The target was a predicted kinase from Blastococcus, possibly just one domain of it.

Target sequence: MVSSTVPSAAGRRGAPPERSGRALLVVGGLPGSGKTTLLRRLLAHDGPAGTALDSEDVAGRLRRAAPGVPYRLLRPWVHAWHRWRVLRAVGGNAPLVVLTDPWTSRSWRGLVVRAARRSGRSLRLVLLDVPPQLAREGQRARGRAVPEGRMRRHATRWRRYLARVGATPSAGDAVLVVDRRAAGELTWAAALGEACPPAGSGAPPRRC

Starting minibinder: MEEFFRRLEAKAREVDPSKRGFSVYHILLFRAGSEETTGVFLLLADDGRFFEAFAHLRDGRMTVRLEPYRQ

The predicted pose of the binder on its target:
């Protein structure tokens, strides 16, 4: 039997959270900021077993099924289908759920976080802080355009959210706010908030 | 990123020299920008105690503040 014993640092302060376990990783950022690119790069390397969900997958499938329909007419269906997929995966049994989402909707964030907590998942956030001009260039490179008015609303909500992302993180959670350069260097360990392998024998963690 | 963690551990030892060393255990918050980098980390000291480290790097200069870890 594995003795994932209580860490010896359980003195005056409580023990730190278990580093292994079920998790939800959210890659957030403006449309075109590189969320899908980052996710694909991470998935190209060996990582934790899990399920990955990208909203651009649904958009791509709908565009192929309805060529010639403007994206603005598909967008409500893209959102609805993606949100259903997300909630189903978060409530499921995968050790890790990874999703991309603009993460600008307060109510949606709350719903996803509540679902993750109910399922016993710790939260990991990777938030792409990319200037809106670069995000618009990324949209054009992929051949998908978000209407300018919607892009302005996303950018406003995003800036407001990033300003509030606090310096008081909960134990067991991780929040990374990275620009494009730092995102290119991101590893699975960093994305999941782990600097060293989890301690499995009660020994103190070591630097990786 | 690895260089940042190395500098953080070294700076933490400078801030609290009563410990022989610190290791980054968890990343709680990390903000990497073009002009400055900030973060909050959980460090494990050589004596087995945990600390919250508040780090700020700007213009090649790093400052670190340590507080005992609380739940």
């Amino acid at each position: 039997m594995v003795s994932s014993t209580v860490p010896s640092a359980a003195g005056r302060r409580g023990a730190p959270p278990e580093r292994s376990g079920r998790a939800l990783l959210v890659v957030g950022g403006l449309p075109g900021s590189g969320k899908t690119t980052l996710l694909r790069r991470l998935l190209a390397h060996d990582g934790p077993a899990g399920t990955a969900l990208d909203s651009e997958d649904v958009a791509g499938r709908l565009r192929r099924a309805a060529p010639g329909v403007p994206y603005r007419l598909l967008r409500p269906w893209v959102h609805a289908w993606h949100r259903w997929r997300v909630l189903r995966a978060v409530g499921g049994n995968a050790p890790l759920v990874v999703l991309t989402d603009p993460w600008t909707s307060r109510s949606w964030r709350g719903l996803v976080v509540r679902a993750a907590r109910r399922s016993g998942r710790s939260l990991r956030l990777v938030l792409l802080d990319v200037p809106p001009q670069l995000a618009r260039e990324g949209q054009r490179a992929r051949g998908r355009a978000v209407p300018e008015g919607r892009m302005r609303r996303h950018a406003t909500r995003w800036r407001r959210y990033l300003a509030r992302v606090g310096a008081t993180p909960s134990a067991g959670d991780a929040v990374l706010v990275v620009d494009r350069r730092a995102a290119g260097e991101l590893t699975w360990a960093a994305a999941l908030g782990e600097a060293c392998p989890p301690a499995g024998s009660g020994a103190p963690p070591r630097r990786c | 990123m690895e260089e940042f963690f190395r500098r953080l551990e070294a700076k933490a030892r400078e801030v609290d020299p009563s410990k022989r060393g610190f290791s980054v255990y968890h990343i709680l918050l990390f903000r990497a920008g073009s002009e400055e980098t900030t973060g909050v980390f959980l460090l494990l000291a050589d004596d087995g105690r945990f600390f919250e480290a508040f780090a700020h790097l700007r213009d090649g200069r790093m400052t670190v503040r340590l507080e005992p870890y609380r739940q």

All structures and binding effects described here came from computation, and none was measured.

## Candidate 1: L28F/A32V

L28F/A32V was predicted to make the binder far more potent than the starting design. Both swaps sat in the first strand, which paired with the target's backbone. Position 28 kept its backbone hydrogen bond to target Val175 but traded contact with Pro169 for Arg12, whose flat charged group suits an aromatic ring. Val32 kept alanine's backbone bond to target Val177, lost the one to Asp179, and added packing against Val178 and Ala182.

The pose shifted, and binder Arg31 lost a hydrogen bond to target Val165. Better packing may explain the gain, though neither swap could be credited alone. Both were carried forward.

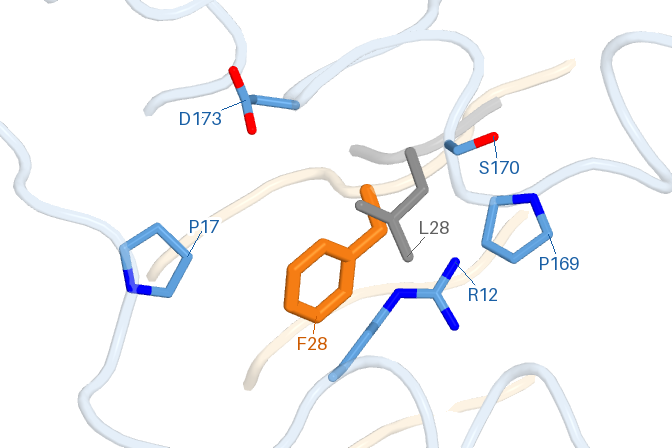
L28F, with the old side chain in gray, the new one in orange, and target residues including Arg12 and Pro169 in blue. Only one of the repeated predictions is pictured each time, with dashes for its possible hydrogen bonds; the text goes by what most predictions agree on, which may be fewer bonds.

## Candidate 2: R31S

The R31S variant was expected to bind far less strongly than the best design so far. In the first strand, Arg31 had hydrogen-bonded to the backbone of target Leu162 and rested against Val177. Serine only grazed Val177, and the pose shifted. It was probably too short for either job.

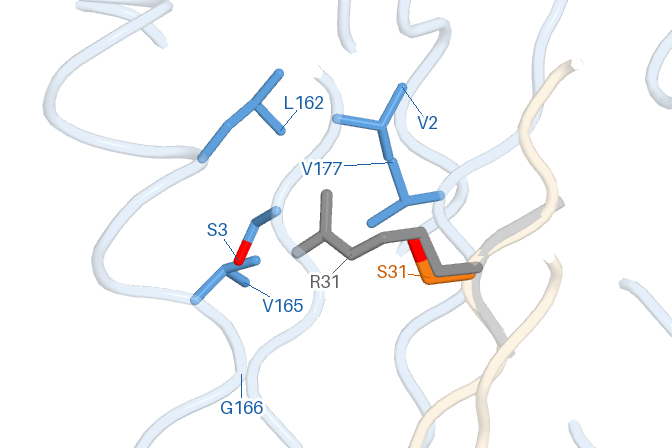
R31S beside target Leu162, Val165, Gly166 and Val177.

## Candidate 3: R31Y/F54R

The computed consequence of R31Y/F54R was weakened binding. The binder took a different pose, with Tyr31 against target Ala174 and Leu176 and the Leu162 hydrogen bond gone. In the third strand, Phe54 had contacted target Ala9, whereas Arg54 put a positive charge near target Arg206. Either the lost bond or the repulsion could have contributed.

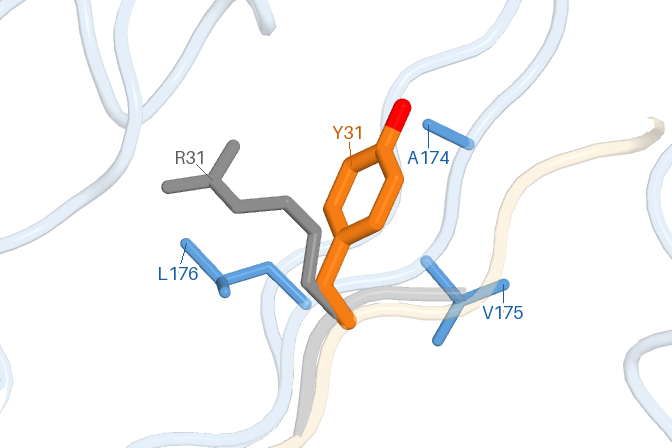
R31Y near target Ala174, Val175 and Leu176, with the old binder laid onto the new pose.

## Candidate 4: Y25F

Y25F left the modelled binder far less potent than the best design so far. First-strand Tyr25 had leaned on target Arg19, but Phe25 met Met151 in a shifted pose, and binder Phe28 lost touch with target Arg12. The swap removed only a hydroxyl, suggesting that this polar tip helped settle the binder in place.

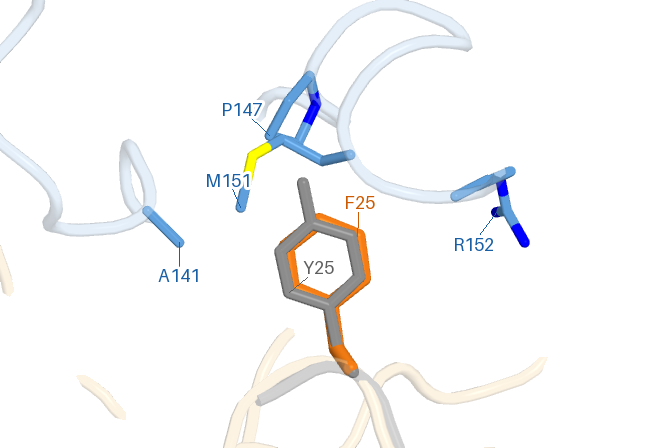
Y25F near target Pro147, Met151 and Arg152, with the old binder superimposed on the new pose.

## Candidate 5: L29A

The L29A variant was predicted to bind less strongly. Leu29, in the first strand, had touched target Gly166 and Val175, while alanine reached only Gly166. Binder Tyr25 picked up a contact with target Pro16, but this apparently did not repay the lost hydrophobic packing against Val175.

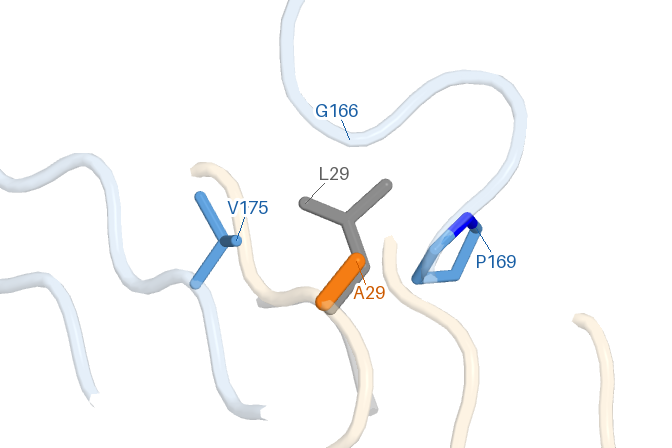
L29A with target Gly166, Pro169 and Val175.

## Candidate 6: V40I/E52A

The modelled result of V40I/E52A was greatly weakened binding. Second-strand Val40 had brushed target Arg12, whereas Ile40 lay against Pro7. Third-strand Glu52 had lightly touched target Ala9 and Arg12, and alanine kept only the faint Ala9 contact.

Removing a negative charge near Arg12 may have hurt, despite a new salt bridge between binder Glu9 and target Arg207. Such light contacts did not clearly explain so large a drop, and the swaps were not tested separately.

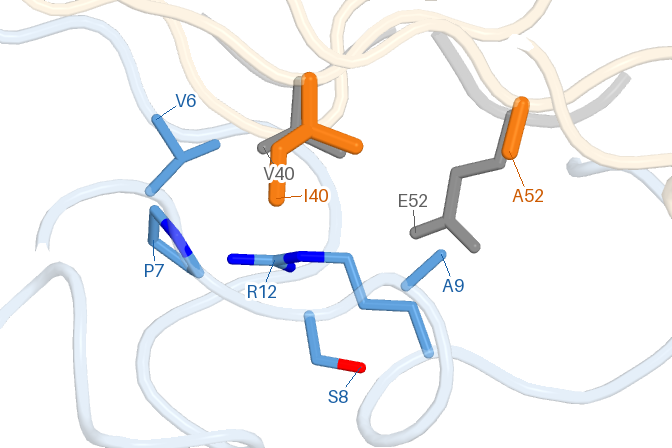
V40I/E52A with target Pro7, Ala9 and Arg12.

## Candidate 7: F30P

F30P was computed to render the binder far less potent. Phe30 had been central to the strand pairing, making backbone hydrogen bonds with target Val175 and Val177 while its ring met Leu176. With proline, the binder could not be placed reliably. Proline lacks a backbone NH and fits poorly within a strand, so it probably disrupted the pairing as well as removing the ring.

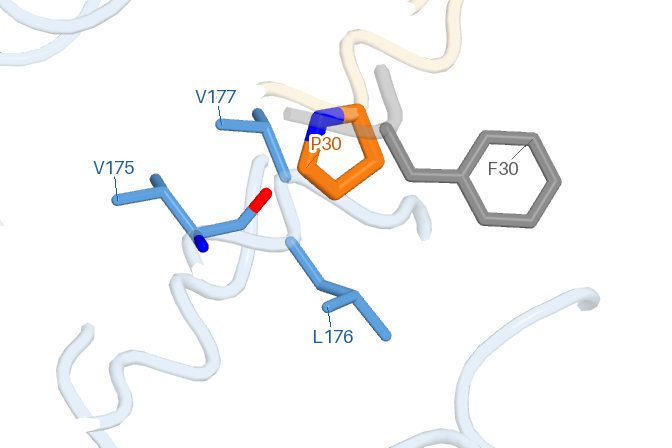
F30P laid onto the earlier design's pose, beside target Val175, Leu176 and Val177.

## Candidate 8: F50M

By prediction, the F50M variant bound far less strongly. Phe50, in the third strand, had rested against target Pro16, and the methionine version gave no trustworthy binding arrangement. Aromatic rings stack well against proline, and a flexible methionine may have been a poor substitute for that flat surface.

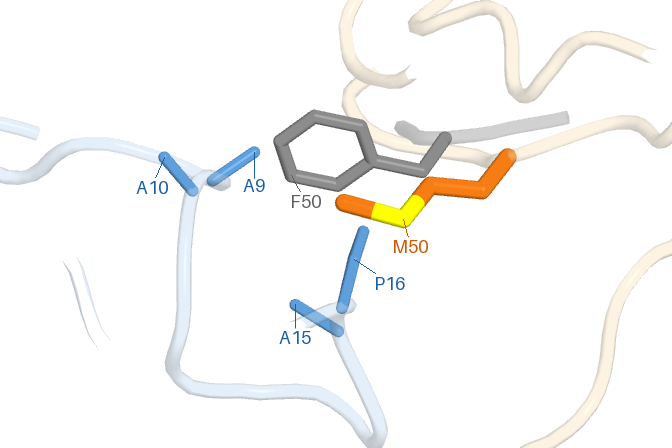
F50M near target Ala15 and Pro16.

## Candidate 9: F28V

The expected consequence of F28V was weaker binding than the best design so far. Valine preserved the backbone bond to target Val175 but contacted Pro169 instead of Arg12, much as the original leucine had. Because binder Val32 was still present, this suggested that the ring at position 28 made a contribution of its own.

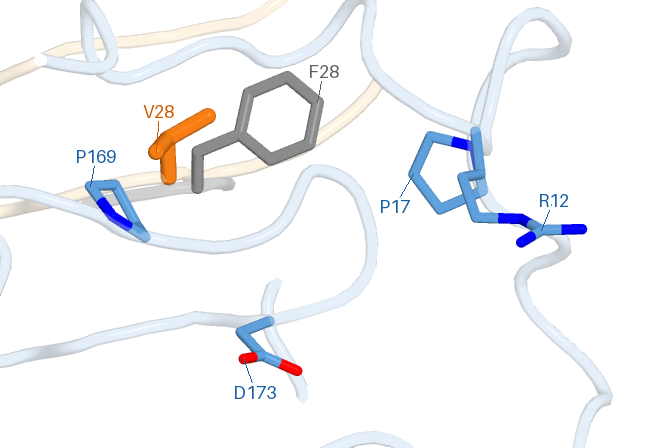
F28V with target Arg12, Pro17, Pro169 and Asp173.

## Candidate 10: R31F

R31F was predicted to make the binder less potent. Phenylalanine kept the contact with target Val177 and added Gly166, which binder Leu29 no longer touched. Its ring, however, could not replace arginine's hydrogen bond to target Leu162. The penalty was milder than with serine, suggesting that bulk did part of arginine's work.

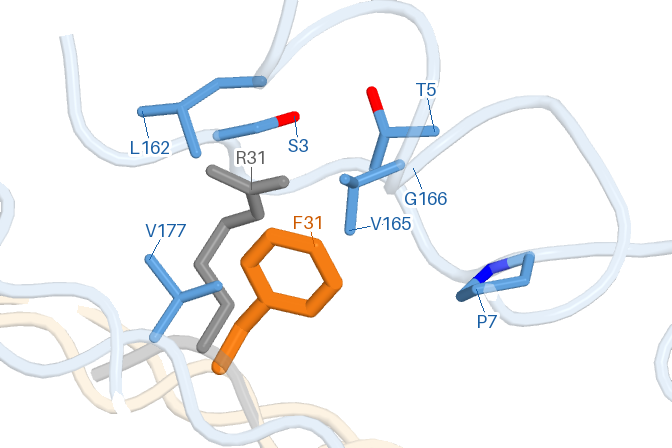
R31F among target Leu162, Val165, Gly166 and Val177.

## Candidate 11: F28H/Y69N

The F28H/Y69N variant was computed to bind far less strongly. Phe28 and the loop residue Tyr69 had both contacted target Arg12, with Tyr69 also hydrogen-bonding to its backbone. In the new pose, His28 left target Val175 to bond with Asp179 and touch Arg181, while Asn69 found no lasting partner. Losing both aromatic contacts with Arg12 may have unseated the binder, though each swap's share was unclear.

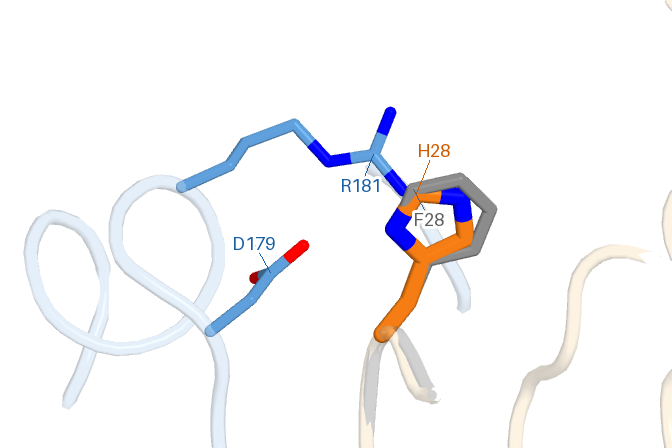
F28H beside target Asp179 and Arg181, with the old binder laid onto the new pose.

## Candidate 12: V32W

The predicted effect of V32W was sharply weakened binding. Val32 had paired with the backbone of target Val177 and fitted against Val178 and Ala182. Trp32 landed on another surface, contacting target Leu43, Trp188 and the stretch from Pro48 to Ala52. Tryptophan was probably too large for the original site, and its extensive contacts in a different pose did not compensate.

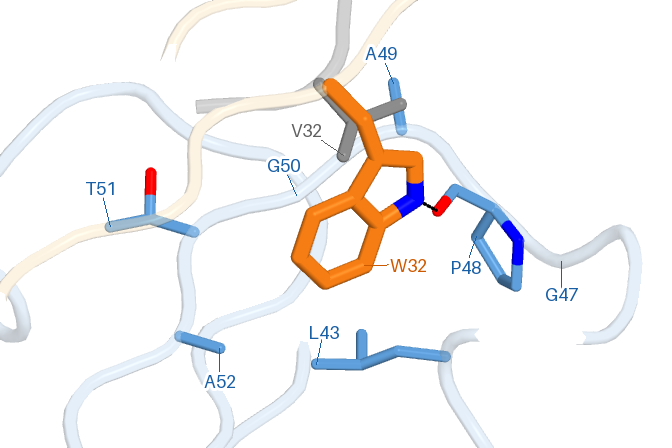
V32W near target Leu43, Pro48, Gly50 and Ala52, with the old binder superimposed on the new pose.

## Candidate 13: L42Y

L42Y was expected to leave the binder less potent. In the second strand, Leu42 had touched target Pro16, and tyrosine reached Pro17 as well. But the pose shifted, and binder Phe28 lost its contact with target Arg12. The larger side chain may have gained local packing at the expense of the fit nearby.

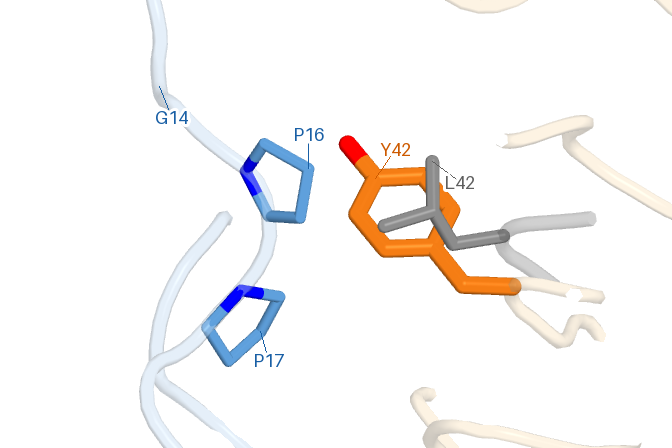
L42Y with target Gly14, Pro16 and Pro17.

## Candidate 14: R31L

The R31L variant bound less strongly in the predictions. Leucine retained the packing against target Val177 but offered no side-chain donor for the backbone of Leu162. As with phenylalanine, hydrophobic contact appeared to replace only part of what arginine supplied.

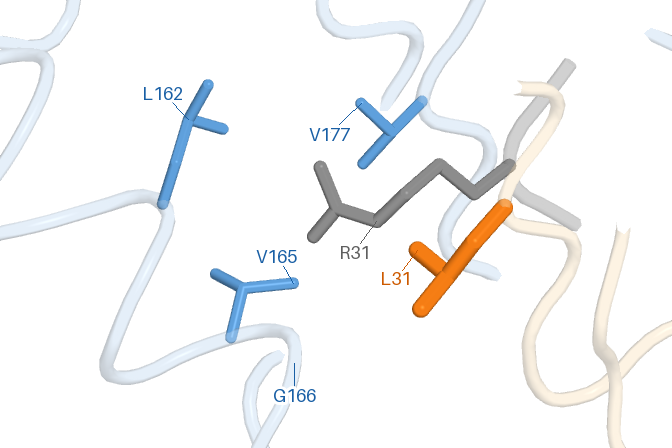
R31L beside target Leu162, Val165, Gly166 and Val177.

## Candidate 15: G33N

The computed consequence of G33N was strengthened binding. At the end of the first strand, glycine and asparagine both only skimmed target Asp179, so direct contact did not explain the gain.

Nearby, binder Val32 regained its backbone bond to target Asp179, and binder Arg31 its bond to target Val165. Binder Phe28 also reached target Ala171, although Leu29 lost target Gly166. Replacing a flexible glycine may have steadied the strand. G33N joined L28F/A32V in the best design so far.

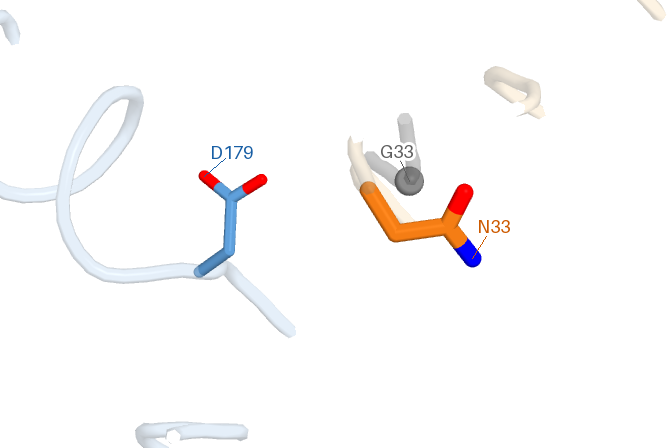
G33N next to target Asp179.

## Candidate 16: E2K/R70A

E2K/R70A was predicted to render the binder less potent than the design that now carried Asn33. In the helix, Glu2 had made no consistent contact, and Lys2 only brushed target Cys208. In the closing loop, Arg70 had rested against target Arg13 despite their like charges, while Ala70 merely grazed Gly14.

Binder Tyr25 and Arg31 also lost hydrogen bonds to target Pro17 and Val165, respectively. These losses may have outweighed any relief from repulsion, but neither swap was isolated.

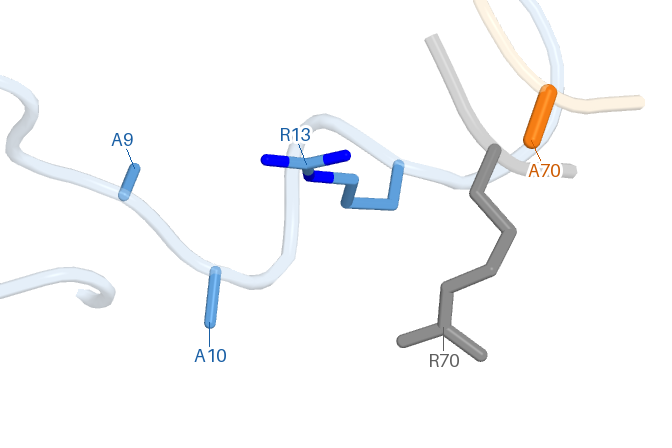
R70A with target Ala9, Ala10 and Arg13.

## Candidate 17: F5V

The F5V variant was expected to bind less strongly. Phe5, in the helix, had covered target Ala195, which valine hardly reached. Binder Met1 also lost contact with target Leu186, while binder Ser23 gained a hydrogen bond to target Arg207. A large hydrophobic side chain probably helped seat the helix.

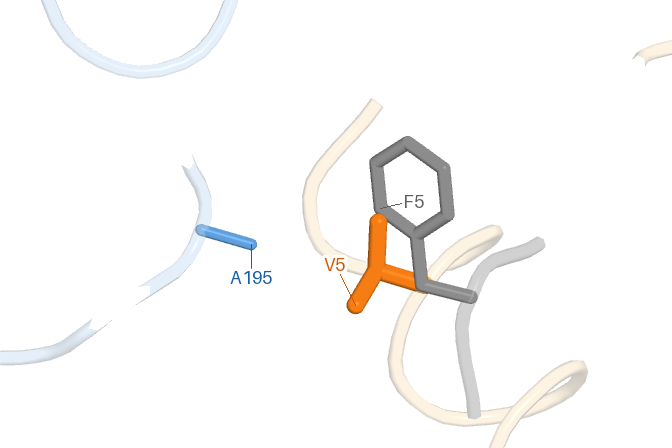
F5V beside target Ala195.

## What this target wants

The best design overall was candidate 15, which carried L28F/A32V/G33N and was predicted to bind far more strongly than the start.

Final sequence: MEEFFRRLEAKAREVDPSKRGFSVYHIFLFRVNSEETTGVFLLLADDGRFFEAFAHLRDGRMTVRLEPYRQ

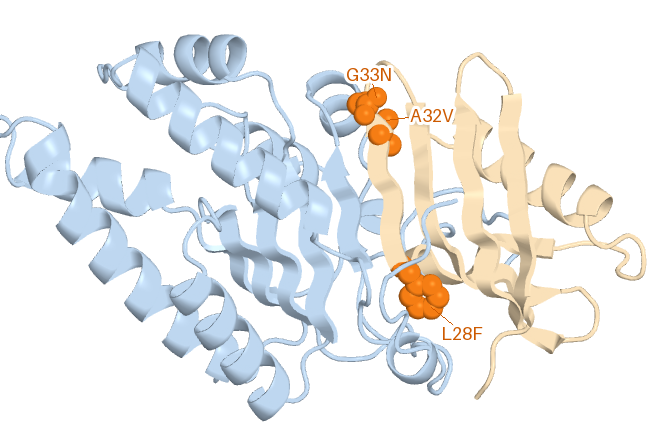
The final complex, with the target in pale blue, the binder in pale orange, and the side chains changed by L28F/A32V/G33N as orange spheres.

The predictions favored a binder whose first strand paired, through positions 28, 30 and 32, with target Val175, Val177 and Asp179. Along that strand they preferred phenylalanine at 28 and 30, leucine at 29, a compact valine at 32, and asparagine over glycine at 33. Arginine did best at 31, probably because it could both pack and donate hydrogen bonds to the target's backbone.

Around target Arg12 to Arg19, they favored aromatic surfaces from binder Tyr25, Phe28 and Phe50, with the smaller Leu42 alongside. Binder Val40, Glu52 and Tyr69 also met Arg12 in the final model, Glu52 through a salt bridge, though these were only changed in paired swaps. In the binder's helix, a large hydrophobic residue at 5 suited target Ala195.

The changes to avoid, by these predictions, were proline within the pairing strand, oversized side chains at 32 or 42, trimmed ones at 5, 28 or 29, and loss of the Tyr25 hydroxyl, the Phe50 ring or the polar tip of Arg31.